The target is a bacterial PIN domain-containing protein, from a family whose members are typically ribonucleases.

Target sequence: MKVLLDTHALLWLISDDDRLSENAKLIFLNHGNRLFFSVASLWEICIKKSLEKIALKNGWLRTIQAEMEANTIQWLPIETAHCAELAELPFHHRDPFDRMLVAQAIVEDMQLLSRDSRLSDYAIERVW

Starting nanobody sequence: EVQLVESGGGLVQPGGSLTLSCAASGFTFSDWIMAWYRQAPGKKRELVAYITSTGSTYYMDSVKGRFTISRDNAKNSVYLQMNSLRAEDTAVYYCAKHFFILPDDPSNPPDYWGQGTLVTVSS

Backbone model:
């Protein structure tokens, strides 16, 4: 299956964080899954870093890229079709990064790996 | 193997000072965020201070102006200078390393923490 990770899912994977659910860990370990991490999530990290809302170790981007390669996680670029879909989403919440991930999951026919149960209100399959 | 070994704890009177040290090994120390946590009896472990690889610092409100975190990348060591100590500072203090920290939501645990060193502030 194709699975799109949210920002926290990736960061918790890298940190081996106990907040990853057992199902999320199984999804990472299943070689039959195609795993994706959005450029929108990278953009979110960069914005938070510049606003001092996240502190990151030196070389954090290289670490993320290395961990993505080790786990066969592909970058998902933002395409115009993703933006068009976002414009049509109902208002279930207001986080622009979450709304972009939902739009990408719809367009690309992906499951969304996220702890945030509010994302289940959209016409996607949220897994956790 | 990652190791964080704290030292410098002890018994001190209110108003006194202590310096805690943490010797680190098994990772590229200069790349990592280093932090001090503390756990008072019957309470959850709480973030006290952190210092980034570039030297930026954070302190919890109750210790601002009294505690100073510093690092020496040549010695792979992080320090916590504690001044004007109060009874409420009594806790086991833990050295920790972090890939990332969310200052507005400090619930994310460190990647590793040590065994701790006891600080007792008592007359």
């Amino acid at each position: 299956m194709k699975v799109l990770l949210d920002t926290h899912a990736l960061l918790w994977l890298i940190s081996d964080d106990d907040r990853l659910s057992e199902n999320a860990k199984l999804i990472f370990l299943n070689h039959g899954n195609r795993l994706f991490f959005s450029v929108a999530s990278l953009w979110e990290i960069c914005i938070k870093k510049s606003l001092e809302k996240i502190a990151l170790k030196n070389g954090w981007l290289r670490t993320i890229q290395a961990e993505m390669e080790a786990n066969t996680i592909q970058w998902l670029p933002i395409e115009t079709a993703h933006c068009a879909e976002l414009a049509e989403l109902p208002f279930h919440h207001r986080d622009p990064f979450d709304r972009m991930l939902v739009a990408q999951a719809i367009v690309e026919d992906m499951q969304l790996l996220s702890r945030d149960s509010r994302l289940s209100d959209y016409a996607i399959e949220r897994v956790w | 193997e990652v190791q964080l070994v704290e030292s410098g704890g002890g018994l001190v009177q209110p108003g006194g000072s202590l310096t805690l040290s943490c010797a680190a090994s098994g990772f590229t120390f200069s790349d990592w965020i280093m932090a001090w946590y503390r756990q008072a009896p019957g309470k959850k472990r709480e973030l006290v201070a952190y210092i980034t690889s570039t030297g930026s610092t954070y302190y919890m409100d109750s210790v601002k102006g009294r505690f100073t975190i510093s690092r020496d990348n040549a010695k792979n060591s992080v320090y916590l200078q504690m001044n004007s100590l109060r009874a409420e500072d009594t806790a086991v203090y833990y050295c920790a390393k972090h890939f990332f920290i969310l200052p507005d939501d400090p619930s994310n645990p460190p990647d590793y923490w040590g065994q701790g060193t006891l600080v007792t502030v008592s007359s």

The site combines helical target residues, including L11, W12, I14 and W60, with two loop segments, the charged D16 to R19 and the mixed hydrophobic and polar E52 to N58. All structures and binding effects described here, however plausible, are computed rather than measured. Each design mutates the incumbent, the best nanobody so far, and is compared with it.

## Design 1: S53Q

With S53Q in CDR2, predicted binding is essentially unaffected. Serine only grazes target N58, whereas glutamine lies against target K57 and N58 and hydrogen-bonds to N58 and the L56 backbone. Binder Y50 loses contact with target A55, possibly offsetting these gains. The starting nanobody remains the incumbent.

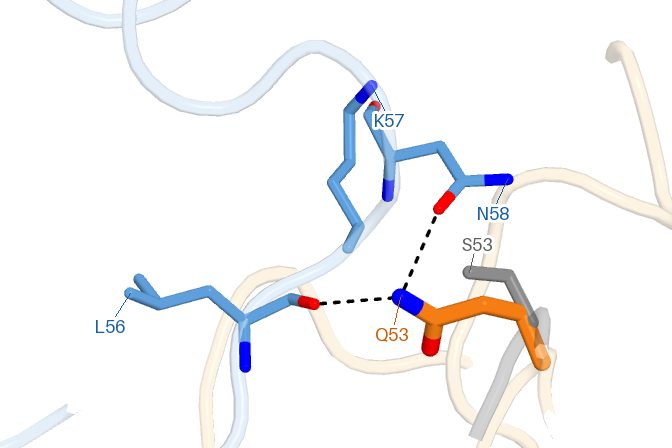
S53Q is shown with the old side chain gray, the new one orange, and target L56, K57 and N58 blue. Each close-up shows one of several predicted models, with close polar atoms joined by dashes; the discussion ignores those that don't recur across predictions.

## Design 2: F99D

The computed affinity of the F99D variant comes out far behind the incumbent's. In CDR3, F99 nestles among target I14, K57, W60 and T63 and forms a backbone hydrogen bond with K57. Aspartate yields no reliable bound structure, plausibly because burying a charge in this largely nonpolar patch is costly.

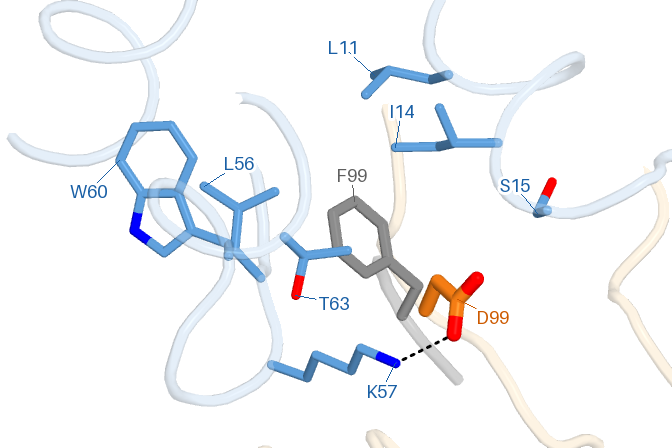
F99D is shown among target I14, K57, W60 and T63.

## Design 3: H98D and F100M

Once H98D and F100M are made in CDR3, the modelled interaction is undermined. Binder residue 98 only skims target K57 in either form. Methionine keeps F100's contacts with target L11, I54 and L56 but loses W12, while binder P103 leaves target K53. The missing ring is a likely cause, though neither mutation is isolated.

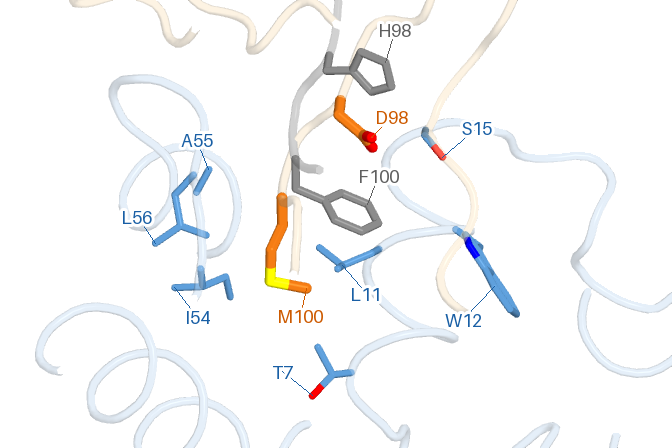
F100M and H98D are shown with target L11, W12, I54 and L56.

## Design 4: Y50W

With Y50W in CDR2, predicted binding is about the same. Tyrosine rests against target A55, which the larger tryptophan hardly reaches. Elsewhere, binder F99 gains target L56 and I64 and binder P103 gains target I54, but binder F100 loses target L56. The mutation is not kept.

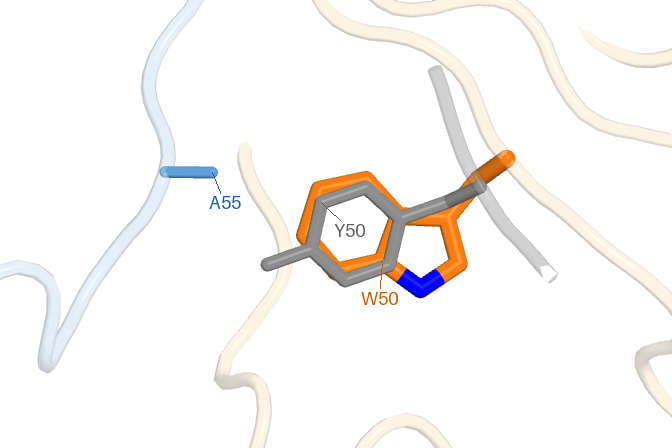
Y50W is shown beside target A55.

## Design 5: F100Y

The predicted affinity of the F100Y variant comes out ahead. The ring still meets target L11, I54 and L56, and a hydrogen bond to target W12 replaces simple packing. Tyrosine may suit this spot by offering a nonpolar face with a polar tip. Binder F99 also gains target L56 and I64, and binder P103 gains target I54. This design becomes the incumbent.

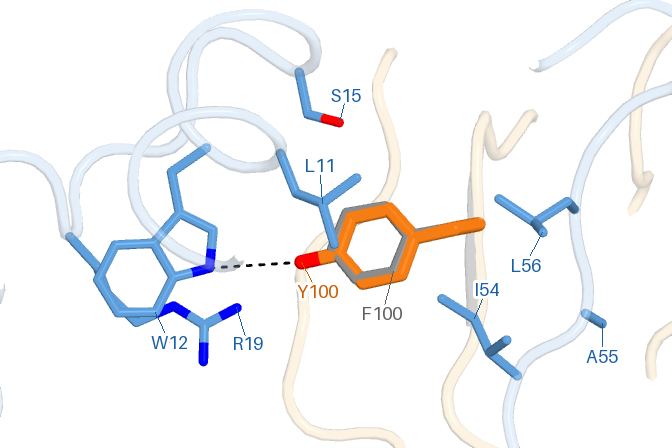
F100Y is shown among target L11, W12, I54 and L56.

## Design 6: Y100M and P103Q

Once Y100M and P103Q are made in CDR3, the computed interaction weakens. Methionine retains tyrosine's nonpolar partners but loses the bond to target W12. Glutamine gives up proline's contact with target I54 and adds a backbone hydrogen bond with target K53. Binder F99 also loses target I14 and L56. The result again suggests a preference for a ring at position 100, without isolating it.

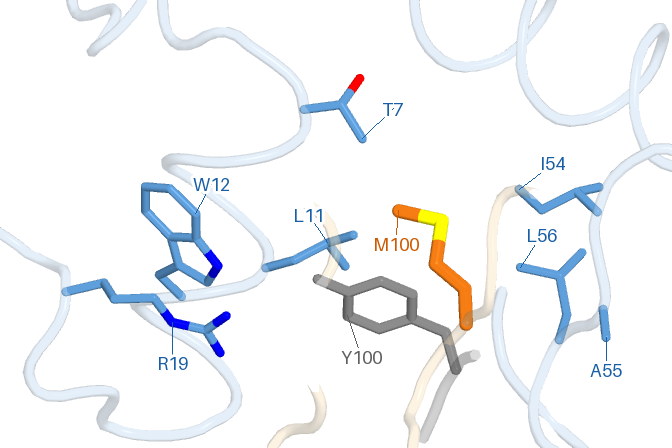
Y100M is shown with target L11, W12, I54 and L56.

## Design 7: S53D and F99L

With S53D and F99L, predicted binding is little changed. Aspartate sits closer to target N58 than serine does. Leucine keeps the backbone bond and most of phenylalanine's neighbours, losing target L56 and I64, so a smaller hydrophobic residue appears tolerable here. Binder Y100 loses its bond to target W12, suggesting that this bond is dispensable. The incumbent stays.

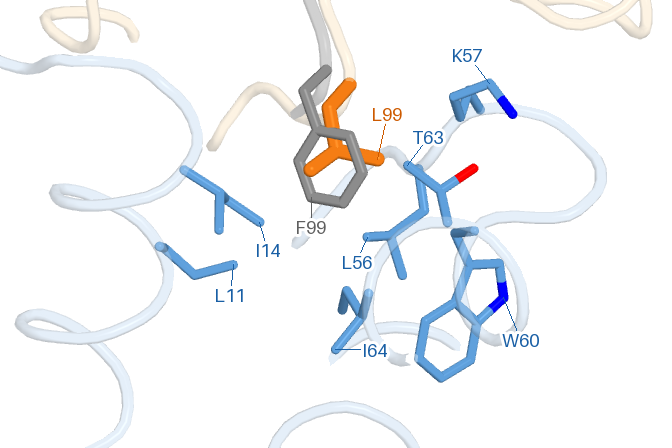
F99L is shown among target I14, L56, K57, W60 and I64.

## Design 8: Y100L

The computed affinity of the Y100L variant falls far behind. Tyrosine spans target L11, I54 and L56 and bonds to W12, but the leucine variant cannot be placed on the target with confidence. Hydrophobicity alone seems insufficient, perhaps because branched leucine lacks a ring's reach and flat face.

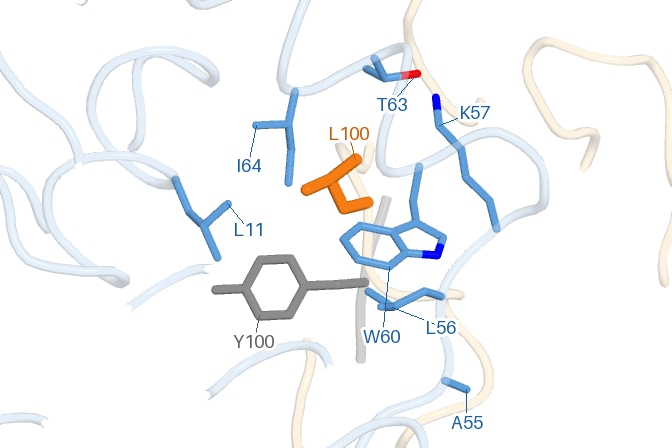
Y100L is shown with target L11, A55, L56, K57 and W60.

## Design 9: P109K

Once P109K is made in CDR3, the modelled interaction is strengthened. Proline leans against target D17, whereas lysine forms a salt bridge with target D18. A flexible, positive side chain plausibly complements this acidic stretch. Although binder F99 loses target L56 and binder P103 loses target I54, P109K joins F100Y in the incumbent.

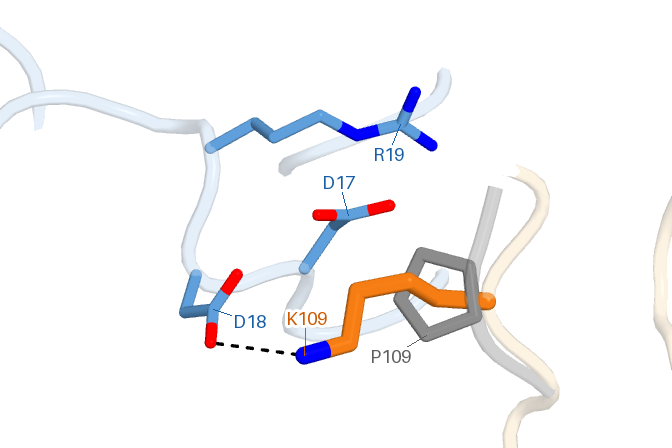
P109K is shown beside target D17, D18 and R19.

## Design 10: S107D

With S107D in CDR3, predicted binding is essentially unaffected. The backbone hydrogen bond to target R19 persists, but serine's additional bond disappears and no salt bridge replaces it. Aspartate may be too short to pair well with the arginine, and it is not kept.

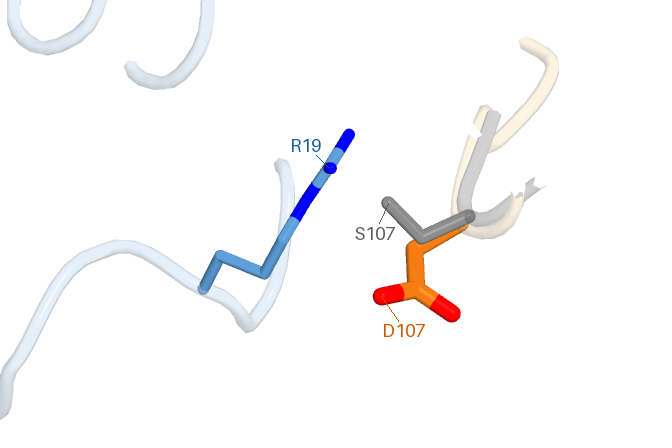
S107D is shown beside target R19.

## Design 11: F99L and L102D

The predicted affinity of the variant with F99L and L102D comes out behind. L99 loses target I14 and W60 while gaining I64, and D102 puts a charge against target I54, formerly met by leucine. Binder Y100 and S107 lose hydrogen bonds to target W12 and R19, and binder K109 approaches the like charge of R19. Since design 7 tolerates F99L, L102D is the likelier cause, though the backgrounds differ.

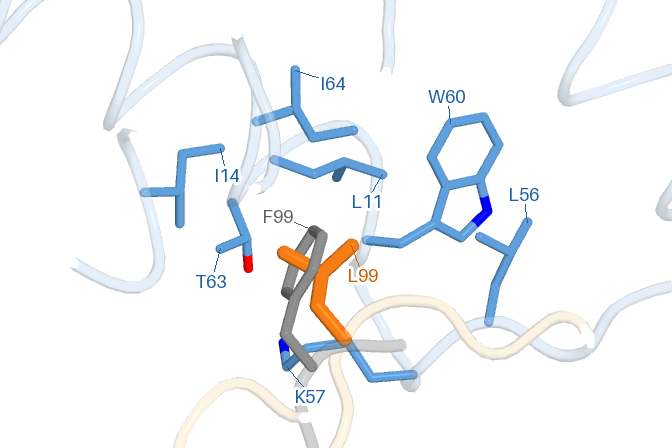
F99L is shown with target I14, K57, W60, T63 and I64.

## Design 12: P103A

Once P103A is made in CDR3, the computed interaction is preserved. Alanine touches target K53 as proline does and adds a backbone hydrogen bond with it. The proline ring appears unnecessary, but the incumbent is unchanged.

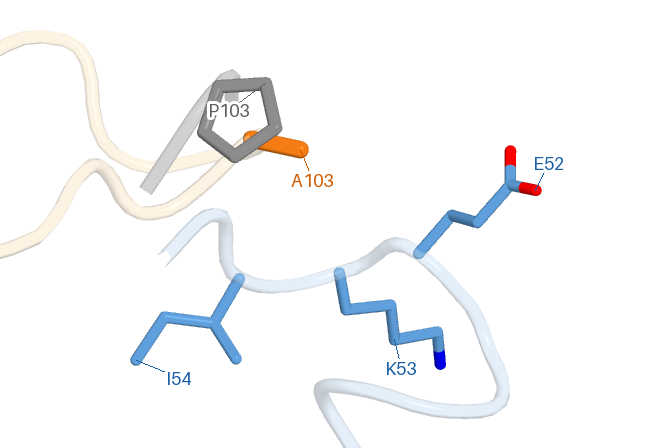
P103A is shown beside target E52, K53 and I54.

## Design 13: S53D

With S53D alone, predicted binding stays about level. Aspartate turns serine's glancing contact with target N58 into a fuller one. As with glutamine, extra contact here seems to count for little, and serine remains.

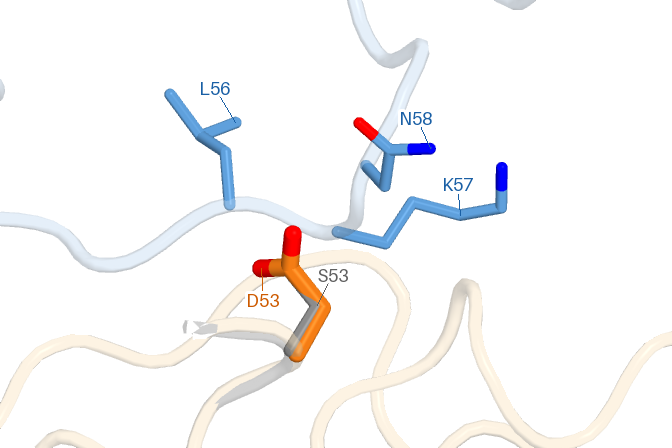
S53D is shown beside target L56, K57 and N58.

## Design 14: I33R and Y50P

The computed affinity of the variant with I33R and Y50P comes out far behind. In the incumbent, I33 of CDR1 covers target A55, L56 and K57, and Y50 of CDR2 adjoins A55. The variant gives no trustworthy complex. Arginine may bring charge into a snug contact and proline may distort the binder's strand, but their effects cannot be separated.

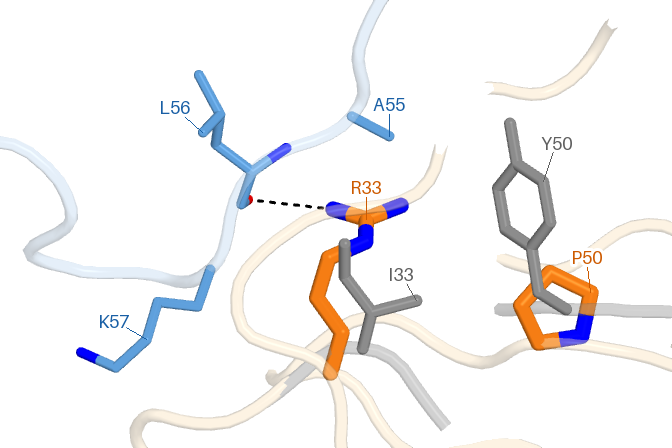
I33R and Y50P are shown with target A55, L56 and K57.

## Design 15: Y100L alongside K109

Once Y100L is made in the incumbent carrying K109, the modelled interaction is severely undermined. Leucine touches target L11 and I54 but loses tyrosine's contact with L56 and bond to W12. Binder D111 also loses its hydrogen bond to target S15. This supports the inference that leucine fills the site poorly.

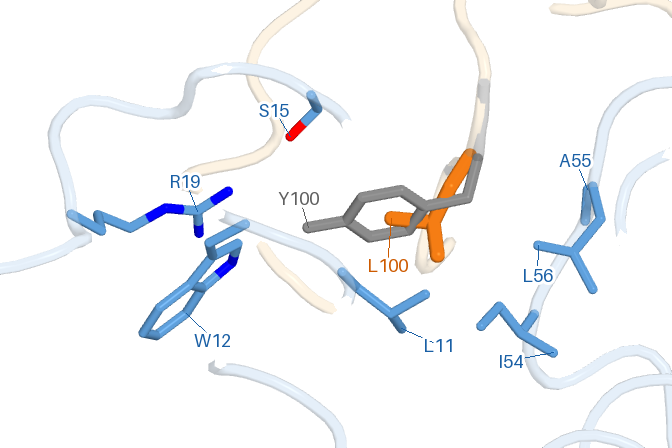
Y100L is shown among target L11, W12, S15, I54 and L56.

## Design 16: F99W and S107E

With F99W and S107E, predicted binding improves. Tryptophan keeps the backbone bond with target K57, trades target W60 for L11 and I64, and hydrogen-bonds to target S15. Glutamate, longer than aspartate, lies along target R19 and forms a salt bridge with it. Either mutation or both may be responsible.

Binder Y100 and D111 lose their hydrogen bonds to target W12 and S15, and binder K109 exchanges its salt bridge for a bond to the backbone of target D16. Both mutations are carried forward.

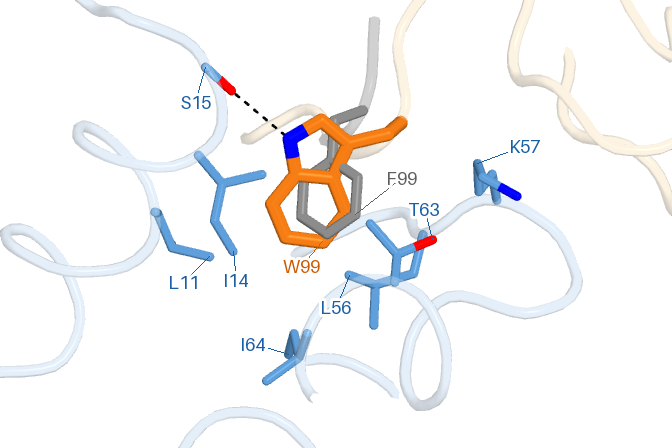
F99W is shown among target L11, I14, S15, K57 and I64.

## The final design and its site

The best design overall is design 16, which carries F99W, F100Y, S107E and P109K. It is predicted to bind far better than the start, and its interface is modelled with confidence.

Final sequence: EVQLVESGGGLVQPGGSLTLSCAASGFTFSDWIMAWYRQAPGKKRELVAYITSTGSTYYMDSVKGRFTISRDNAKNSVYLQMNSLRAEDTAVYYCAKHWYILPDDPENKPDYWGQGTLVTVSS

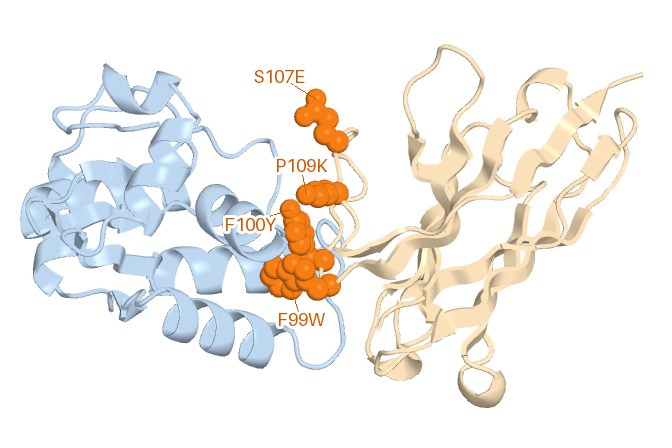
The whole final complex is shown with the target pale blue, the binder pale orange, and side chains that differ from the start as orange spheres.

The predictions favor a hydrophobic core at binder positions 99 and 100. Position 99 accepts phenylalanine or tryptophan, and leucine in at least one setting, while position 100 prefers an aromatic ring, with tyrosine the best tried. Backbone hydrogen bonds from binder residues 31, 99 and 101 hold the target's A55 to N58 segment, flanked by nonpolar contacts from binder I33, Y50 and L102.

At the target's charged loop, the predictions favor lysine at binder position 109 and, at least alongside W99, glutamate at 107. Binder positions 53 and 103 appear permissive. The changes to avoid are aspartate at 99, leucine and probably methionine at 100, probably aspartate at 102, and the combination of I33R with Y50P.